# Designing a nanobody against an Acidovorax DUF6916 domain

Target, a DUF6916 domain-containing protein from Acidovorax: MSTTFEPVSAVVGSRFVAHTQHGPVELVLTEATERERGHLPEQFRTPFSLLFHGPDQPRLSQDTYTLDHSELGRVQWMLVPVMPDTRTPNVARYEALFG

Starting nanobody (numbered sequentially, not by antibody convention): QVQLQESGGGLVQPGGSLRLSCTASESIVILLKMGWYRQISGKERELVARINMRGPAIDYSDSVKGRFTITRDNTKNTVYLQMNSLKRGDTAVYYCNARILDGLDLEDIWGQGTQVTVSS

Co-folded model of the target and the binder:
């Protein structure tokens, strides 16, 4: 079953656990945003992105991670590290893109 | 540290309307959700309406659906609760809540409360 926007957007502000070679890493989903469709035909879902915050150590590389969440269960999403906010440089940030 | 400034409230007749507002002070923390809970005398605090500050989700208690509307203005860190078709059972102290992320710590911040009284 493909990931849809509505259930994920409902859990912004909640914790996910990513399973990594460094052991479990807690992430917080901080943002869920639908992107513009542009010229996508109607049968394709609207693209969306998720933003996660995580600890400075360990920092996760770009990869597909198994994530556990209390409401969503187990999912497998690609996380892409993005530039930290300059105001909080010791908080790692990751994006997951759908669509 | 985040502080919440609440306004609105007051006394209104059944069927009337009120608008509450709540503004979060500027801070380096992330505002995730904002909204209102209410405490009816003799009862525990309960959700009224909550809006995601970083996405489209809105959550209403069943008792207020169709009568109350929550909206946001992210440029002012402010949320508004439009309360229409008020009933005596809506009489309560309404508390603004903000769910924030400070680093990786999730916290709830509460306002001082605003009295809403619905009475003939």
């Amino acid at each position: 079953m493909s990931t849809t926007f509505e259930p994920v957007s409902a859990v912004v502000g909640s914790r996910f656990v990513a399973h990594t070679q460094h052991g479990p890493v807690e992430l917080v989903l901080t943002e869920a945003t639908e992107r513009e469709r542009g010229h996508l035909p109607e049968q394709f879902r609207t693209p969306f992105s998720l933003l996660f915050h995580g600890p400075d150590q360990p920092r996760l590389s770009q990869d597909t991670y198994t994530l556990d969440h209390s409401e969503l269960g187990r999912v497998q999403w690609m996380l892409v590290p993005v530039m930290p906010d300059t105001r909080t440089p010791n908080v790692a940030r990751y994006e997951a893109l759908f669509g | 540290q985040v502080q919440l400034q609440e306004s609105g409230g007051g006394l209104v007749q059944p069927g009337g309307s009120l608008r509450l507002s709540c503004t979060a002070s500027e801070s380096i923390v992330i505002l995730l959700k904002m909204g209102w809970y209410r405490q009816i005398s003799g009862k525990e605090r309960e959700l009224v309406a909550r809006i995601n500050m970083r996405g489209p989700a809105i959550d209403y208690s069943d008792s207020v659906k169709g009568r109350f509307t929550i909206t946001r203005d992210n440029t002012k860190n402010t949320v508004y609760l439009q309360m229409n078709s008020l009933k005596r059972g809506d009489t309560a102290v309404y508390y603004c809540n903000a769910r924030i992320l400070d680093g990786l710590d999730l916290e709830d911040i509460w306002g001082q409360g605003t009295q809403v009284t619905v009475s003939s």

All structures and binding outcomes here are computational predictions, not measurements.

## Design 1

Problem: Tell me if R99S with L104V compromises predicted binding relative to the starting nanobody.

Solution: Yes, predicted binding is compromised, and the start remains the current lead. In CDR3, R99 only grazes target G13, while L104 lies against target H53, G54 and P55 and hydrogen-bonds to target R15 through its backbone. The mutant cannot be placed reliably. The shorter valine may cover that patch poorly, but either mutation could be responsible.

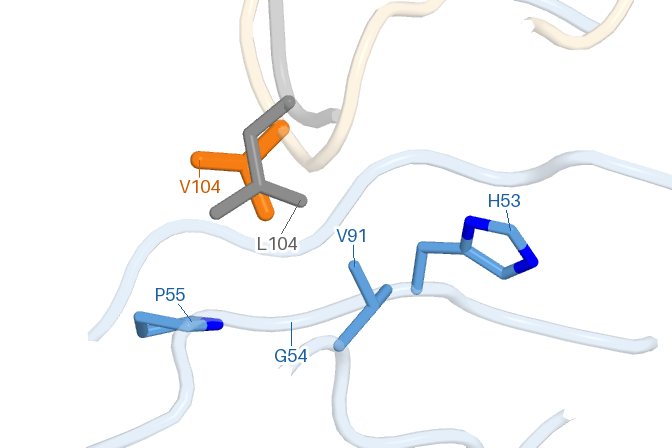
L104V near target H53, G54 and P55, with the old side chain gray, the new one orange and target residues blue. Here and below, any dashes link polar atoms that lie close in one sampled model; a bond that most other predictions lack is treated as absent in the text.

## Design 2

Problem: True or false: K33N with G55F strengthens predicted binding to the target.

Solution: False; predicted binding gets much weaker, and no dependable pose emerges. In the current lead, K33 of CDR1 hydrogen-bonds to the backbone of target A10 and V12, and G55 of CDR2 skims target A32. Asparagine may lack lysine's reach, and a phenyl ring may not fit where glycine sits.

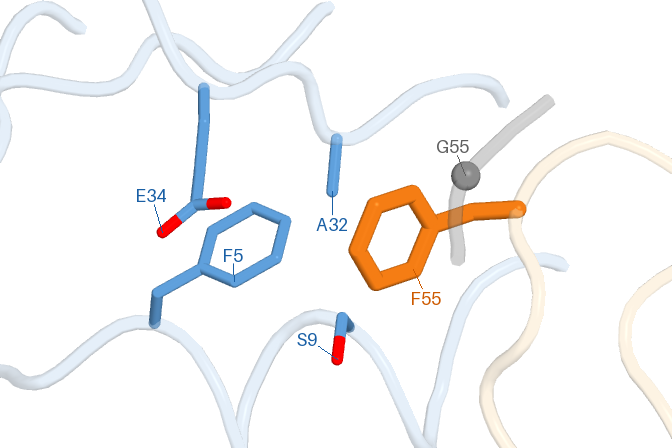
G55F with target F5, S9, A32 and E34.

## Design 3

Problem: Describe the predicted binding consequence of the G55A, R99K variant.

Solution: Improvement. Where G55 hardly meets target A32, alanine rests against target S9 and V12. K99 keeps arginine's charge and its marginal contact with target G13, while the nanobody's K33 loses its hydrogen bond to target A10. A methyl group filling a small gap is a plausible cause, though the mutations are not tested apart. Both enter the current lead.

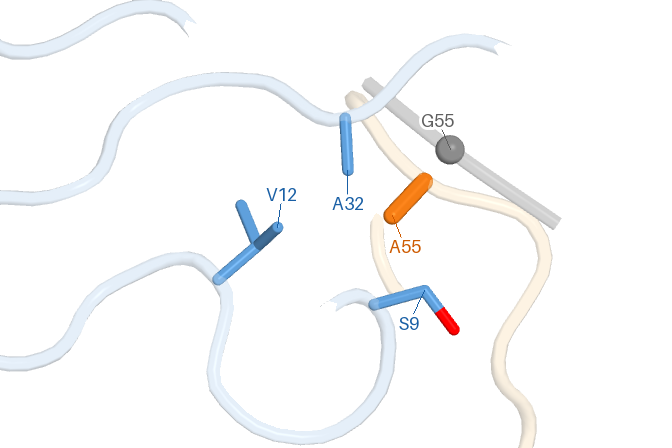
G55A with target S9, V12 and A32.

## Design 4

Problem: Predict the outcome of P56G with L106I on complex formation with the target.

Solution: Complex formation is predicted to be strongly disfavoured. P56 in CDR2 leans on F5 of the target's helix, and glycine makes no lasting contact. I106 in CDR3 keeps leucine's contact with target R15 and adds V28, but the nanobody's I30, L32 and N52 lose their packing against target H53, T30 and V12, respectively. Removing proline's rigid, nonpolar ring may loosen CDR2, although isoleucine could share the blame.

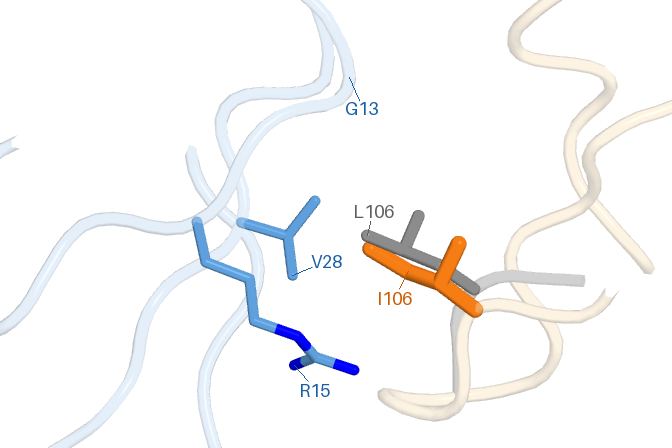
L106I with target G13, R15 and V28.

## Design 5

Problem: Which direction does the predicted affinity for the target move with R54F and L104S?

Solution: Sharply downward, with no trustworthy pose. The current lead's R54, in CDR2, lies along a target strand, forming a salt bridge with E31 and hydrogen bonds to the backbone of T30 and A32. Phenylalanine offers neither charge nor side-chain hydrogen bonds. Serine, meanwhile, removes the nonpolar bulk that L104 sets against target H53, G54 and P55. Either loss could matter.

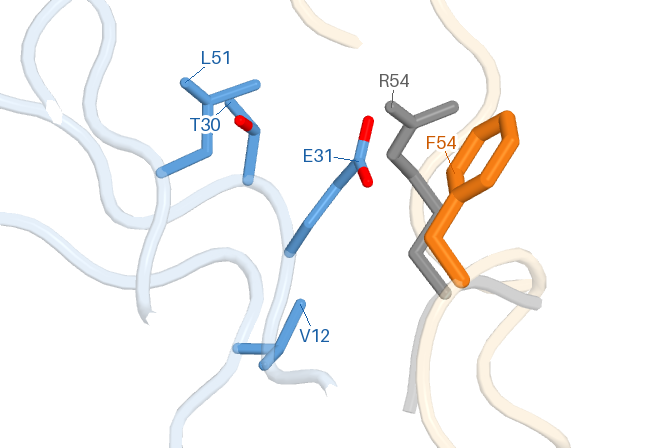
R54F with target V12, T30, E31 and L51.

## Design 6

Problem: Tell me if N52R compromises predicted binding.

Solution: Yes, predicted binding is compromised. In CDR2, arginine keeps asparagine's contact with target V12 and adds a hydrogen bond to target S9, and the nanobody's L106 gains target S14 and V28. However, its I30 leaves target H53, L32 leaves target G13, and R54 loses its hydrogen bond to target T30. On this lead, accommodating the longer side chain seems to cost more than it returns.

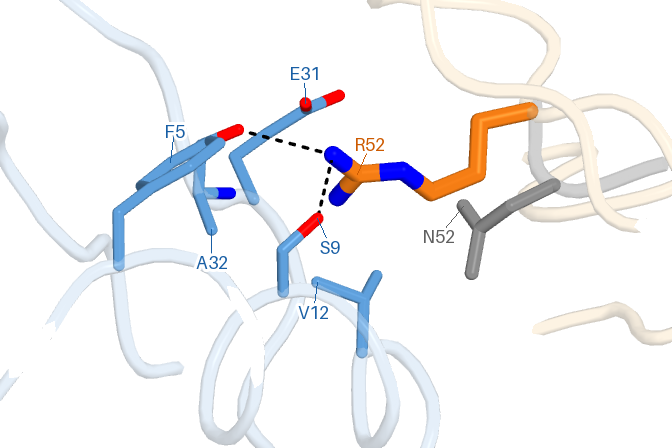
N52R with target F5, S9, V12, E31 and A32.

## Design 7

Problem: True or false: A55G with L104I strengthens predicted binding to the target.

Solution: False; predicted binding gets weaker. Restoring glycine gives up alanine's contacts with target S9 and V12, and the neighbouring R54 loses its packing against target T30 and its backbone hydrogen bond to target A32. I104 retains target R15, G54 and P55 but misses H53. This fits a useful role for the methyl group at nanobody position 55, without isolating it.

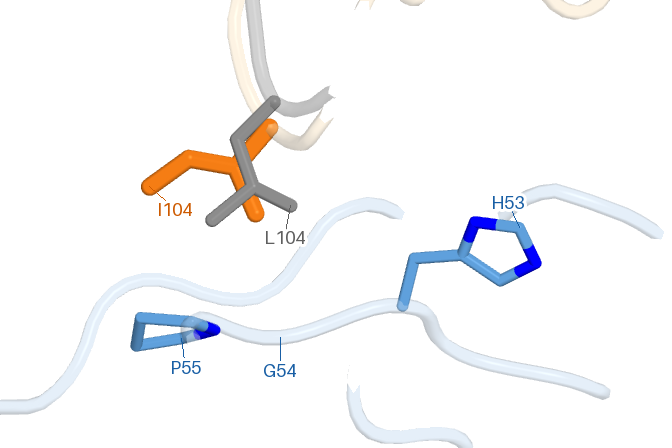
L104I with target H53, G54 and P55.

## Design 8

Problem: Describe the predicted binding consequence of the N52E, L104I variant.

Solution: Decline. The drop is large, although I104 now preserves leucine's contacts and the nanobody's G103 gains a backbone hydrogen bond to target H53. E52 all but loses asparagine's contact with target V12, and the nanobody's A55 comes off target S9. Suspicion therefore falls on glutamate, whose negative charge may sit poorly beside nonpolar V12 and near the target's E31.

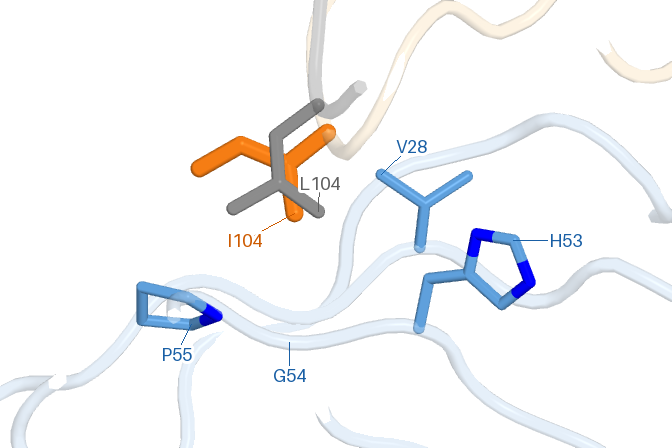
L104I with target V28, H53, G54 and P55.

## Design 9

Problem: Predict the outcome of L101K with D105E on complex formation with the target.

Solution: Complex formation is predicted to be strongly disfavoured, and the nanobody's position becomes uncertain. In the current lead's CDR3, L101 nestles against target V28 and H53, while D105 only brushes target R15. Lysine would bring a charge to a patch that seems suited to a hydrophobic side chain, though the longer acid at 105 may also contribute.

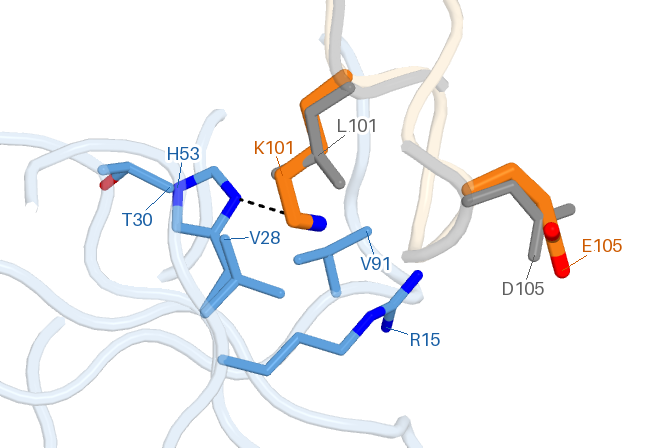
L101K and D105E with target R15, V28, T30, H53 and V91.

## Design 10

Problem: Which direction does the predicted affinity for the target move with L32Y and G103N?

Solution: Steeply downward, with no reliable binding geometry. L32 in CDR1 sits against G13 and T30 on the target's strands, and G103 in CDR3 has only a glancing contact with target V91. Tyrosine may be too large for leucine's place, or asparagine may restrict a loop that relies on glycine's flexibility.

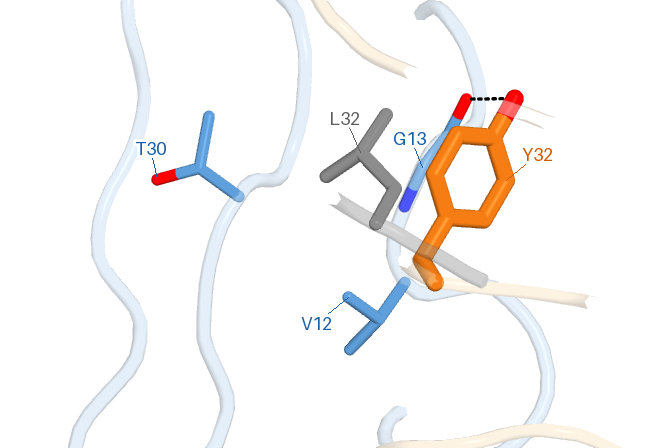
L32Y with target V12, G13 and T30.

## Design 11

Problem: Tell me if L32H with A57T compromises predicted binding.

Solution: Yes, severely, and the modelled complex is no longer dependable. Histidine puts a polar ring where L32 meets target G13 and T30. Threonine enlarges A57 of CDR2, which lightly touches S9 and A10 on the target's helix. Both ring substitutions at nanobody position 32 fare badly, suggesting a poor fit, but each comes with another mutation.

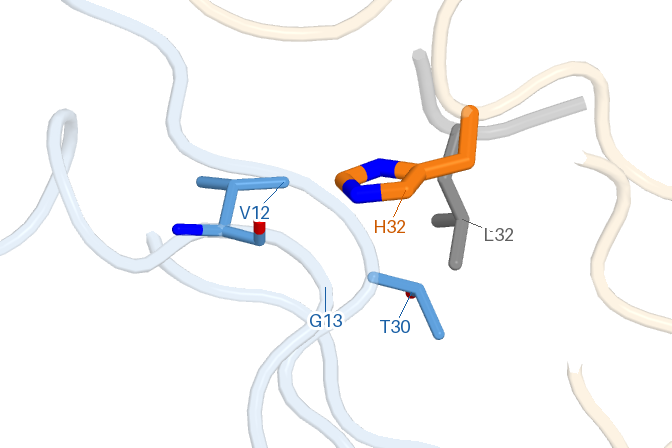
L32H with target V12, G13 and T30.

## Design 12

Problem: True or false: A55L strengthens predicted binding to the target.

Solution: False; predicted binding gets far weaker, and no convincing pose is found. This time the loss belongs to a single mutation. A55 fits against target S9 and V12, and the space there apparently admits a methyl group but not leucine's branched chain. Crowding would also fit the result with phenylalanine in design 2.

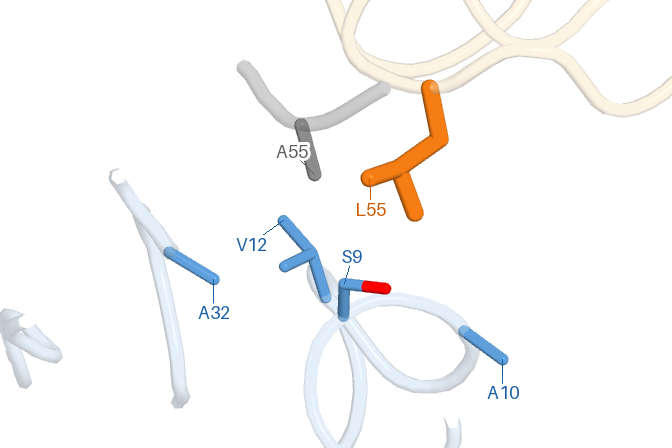
A55L with target S9, A10, V12 and A32.

## Design 13

Problem: Describe the predicted binding consequence of the L32Q variant.

Solution: Decline. Glutamine stays against target G13 and hydrogen-bonds to the backbone of target G13 and T30, and the nanobody's L106 picks up target V28. Yet leucine's packing against T30 disappears, as do the contacts of nanobody I30 with target H53 and R54 with target T30. The new bonds probably fail to repay the cost of taking an amide out of water.

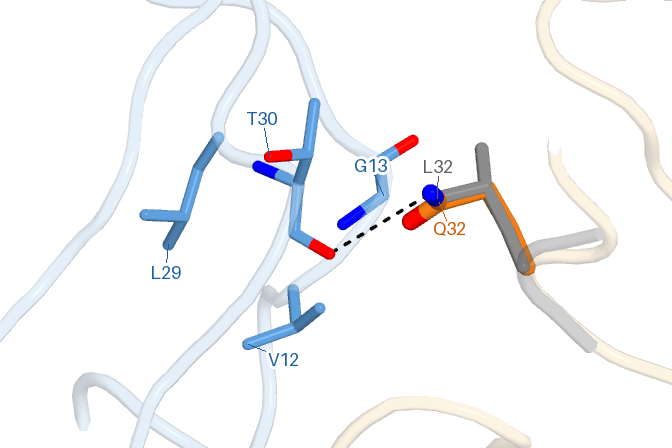
L32Q with target V12, G13, L29 and T30.

## Design 14

Problem: Predict the outcome of I30L with L104M on complex formation with the target.

Solution: Complex formation is predicted to be favoured. In CDR1, I30 contacts target H53, whereas L30 contacts target T30. M104 keeps the backbone hydrogen bond to target R15 and the packing against H53, G54 and P55, and also reaches target L27. Methionine's long, flexible chain may follow this surface better, but the credit cannot be divided. Both mutations join G55A and R99K in the current lead.

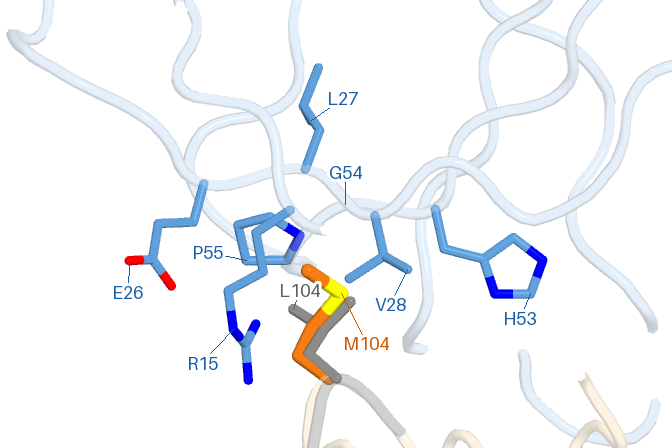
L104M with target R15, L27, H53, G54 and P55.

## Design 15

Problem: Which direction does the predicted affinity for the target move with D105E and L106V?

Solution: Downward, by a wide margin. Like aspartate, E105 scarcely engages target R15. L106 lies firmly against that arginine, but valine only skims it and target G13, and the nanobody's L32 loses target T30. Valine may be too short, though D105E, present in both this design and design 9, cannot be cleared.

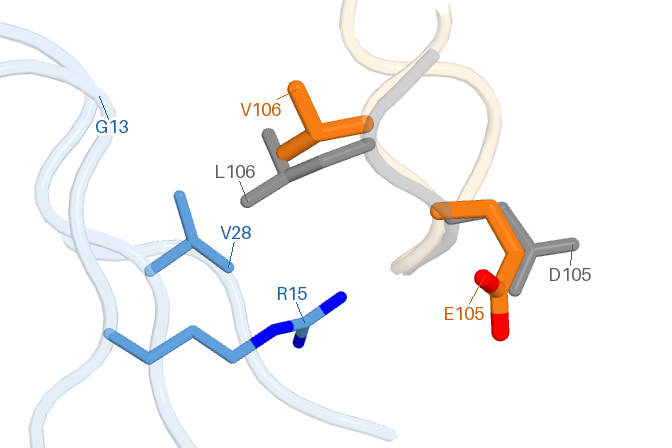
L106V and D105E with target G13, R15 and V28.

## Design 16

Problem: Tell me if P56V compromises predicted binding.

Solution: Yes, predicted binding is compromised. Valine abandons proline's contact with target F5 and only grazes target S9. The nanobody's L32 and R54 both come off target T30, and R54 loses its backbone hydrogen bond to target A32. Since valine is also nonpolar, proline probably contributes by shaping CDR2 as well as by meeting the aromatic ring, consistent with design 4.

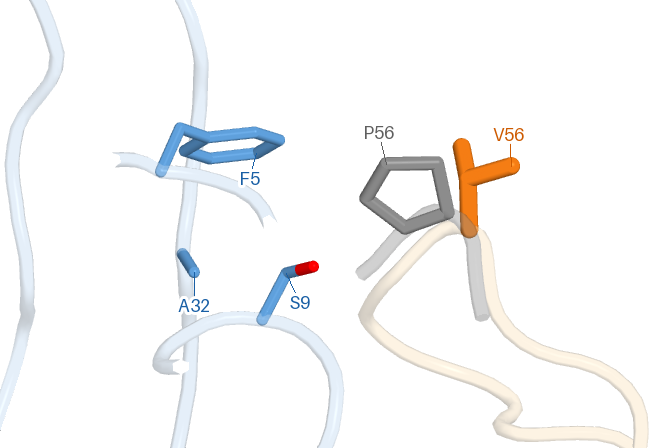
P56V with target F5, S9 and A32.

## Design 17

Problem: True or false: N52R strengthens the predicted binding of the current lead.

Solution: True, predicted binding improves, and N52R is kept. N52 touches target V12 and hydrogen-bonds to its backbone; arginine bonds instead to the backbone of target A10 and lies against A10 and V12. The nanobody's K33 gains target G13, A55 trades target S9 for A32, and A57 gains a backbone hydrogen bond to S9, while R54 lets go of target T30. The same mutation loses in design 6, so I30L and L104M apparently change how arginine settles, though the contacts do not show why.

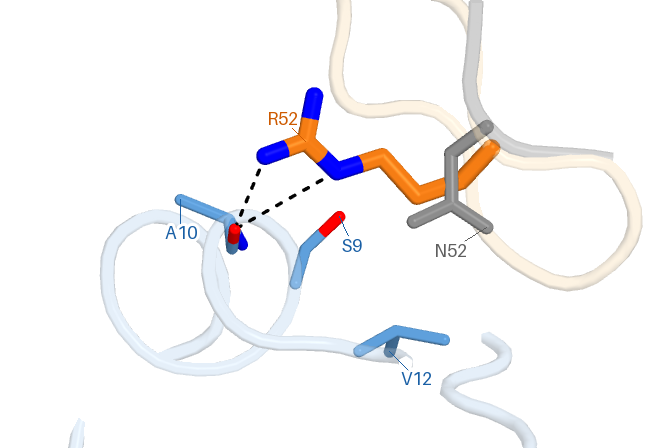
N52R with target S9, A10 and V12.

## Design 18

Problem: Describe the predicted binding consequence of the A55T variant.

Solution: Decline. Threonine keeps alanine's contacts with target V12 and A32 and adds hydrogen bonds to target S9 and the A32 backbone, while the nanobody's R54 regains target T30. But its R52 loses target V12, and A57 loses both target A10 and its hydrogen bond to S9. Even this modest enlargement seems to displace its neighbours.

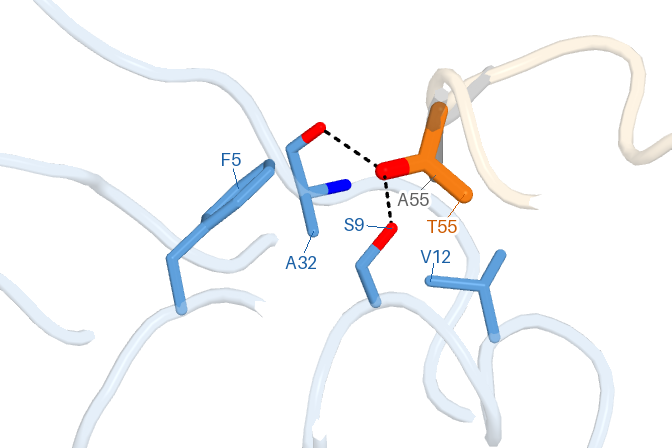
A55T with target F5, S9, V12 and A32.

## The best design and what the target wants

Design 17 is the best overall, carrying I30L, N52R, G55A, R99K and L104M. It is predicted to bind far better than the start, with a confidently modelled interface.

Final sequence: QVQLQESGGGLVQPGGSLRLSCTASESIVLLLKMGWYRQISGKERELVARIRMRAPAIDYSDSVKGRFTITRDNTKNTVYLQMNSLKRGDTAVYYCNAKILDGMDLEDIWGQGTQVTVSS

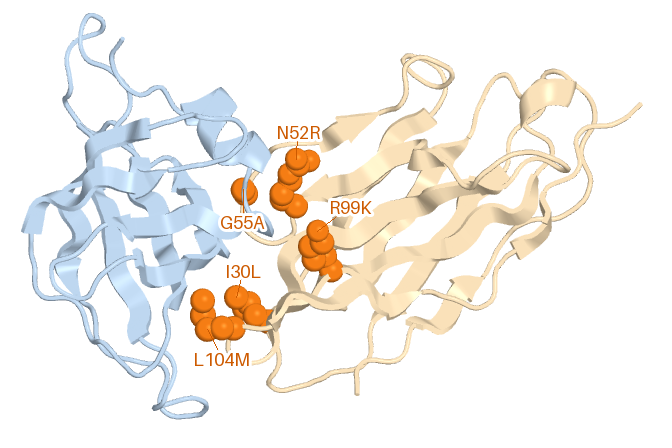
The whole final complex, with the target pale blue, the nanobody pale orange and side chains that differ from the start as orange spheres.

Along the target's strands, the predictions favor nonpolar, non-aromatic side chains: nanobody L30 and L32 against target T30, with L32 also on G13; L101 against target V28 and H53; M104 across target L27 and H53 to P55; and L106 against target R15 and V28.

Near the target's helix, they favor a closely fitted CDR2: a small alanine at 55, proline at 56 against target F5, and arginine at 54 beside the target's acidic E31. Arginine at 52, against target A10 and V12, is favored only once L30 and M104 are present.

Single mutations argue against enlarging nanobody A55, replacing P56 or making L32 polar. Paired mutations caution, less firmly, against rings at 32, an acid at 52, a charge at 101 and shorter side chains at 104 or 106. A new hydrogen bond is not enough: the predictions favor it only when the surrounding packing largely survives.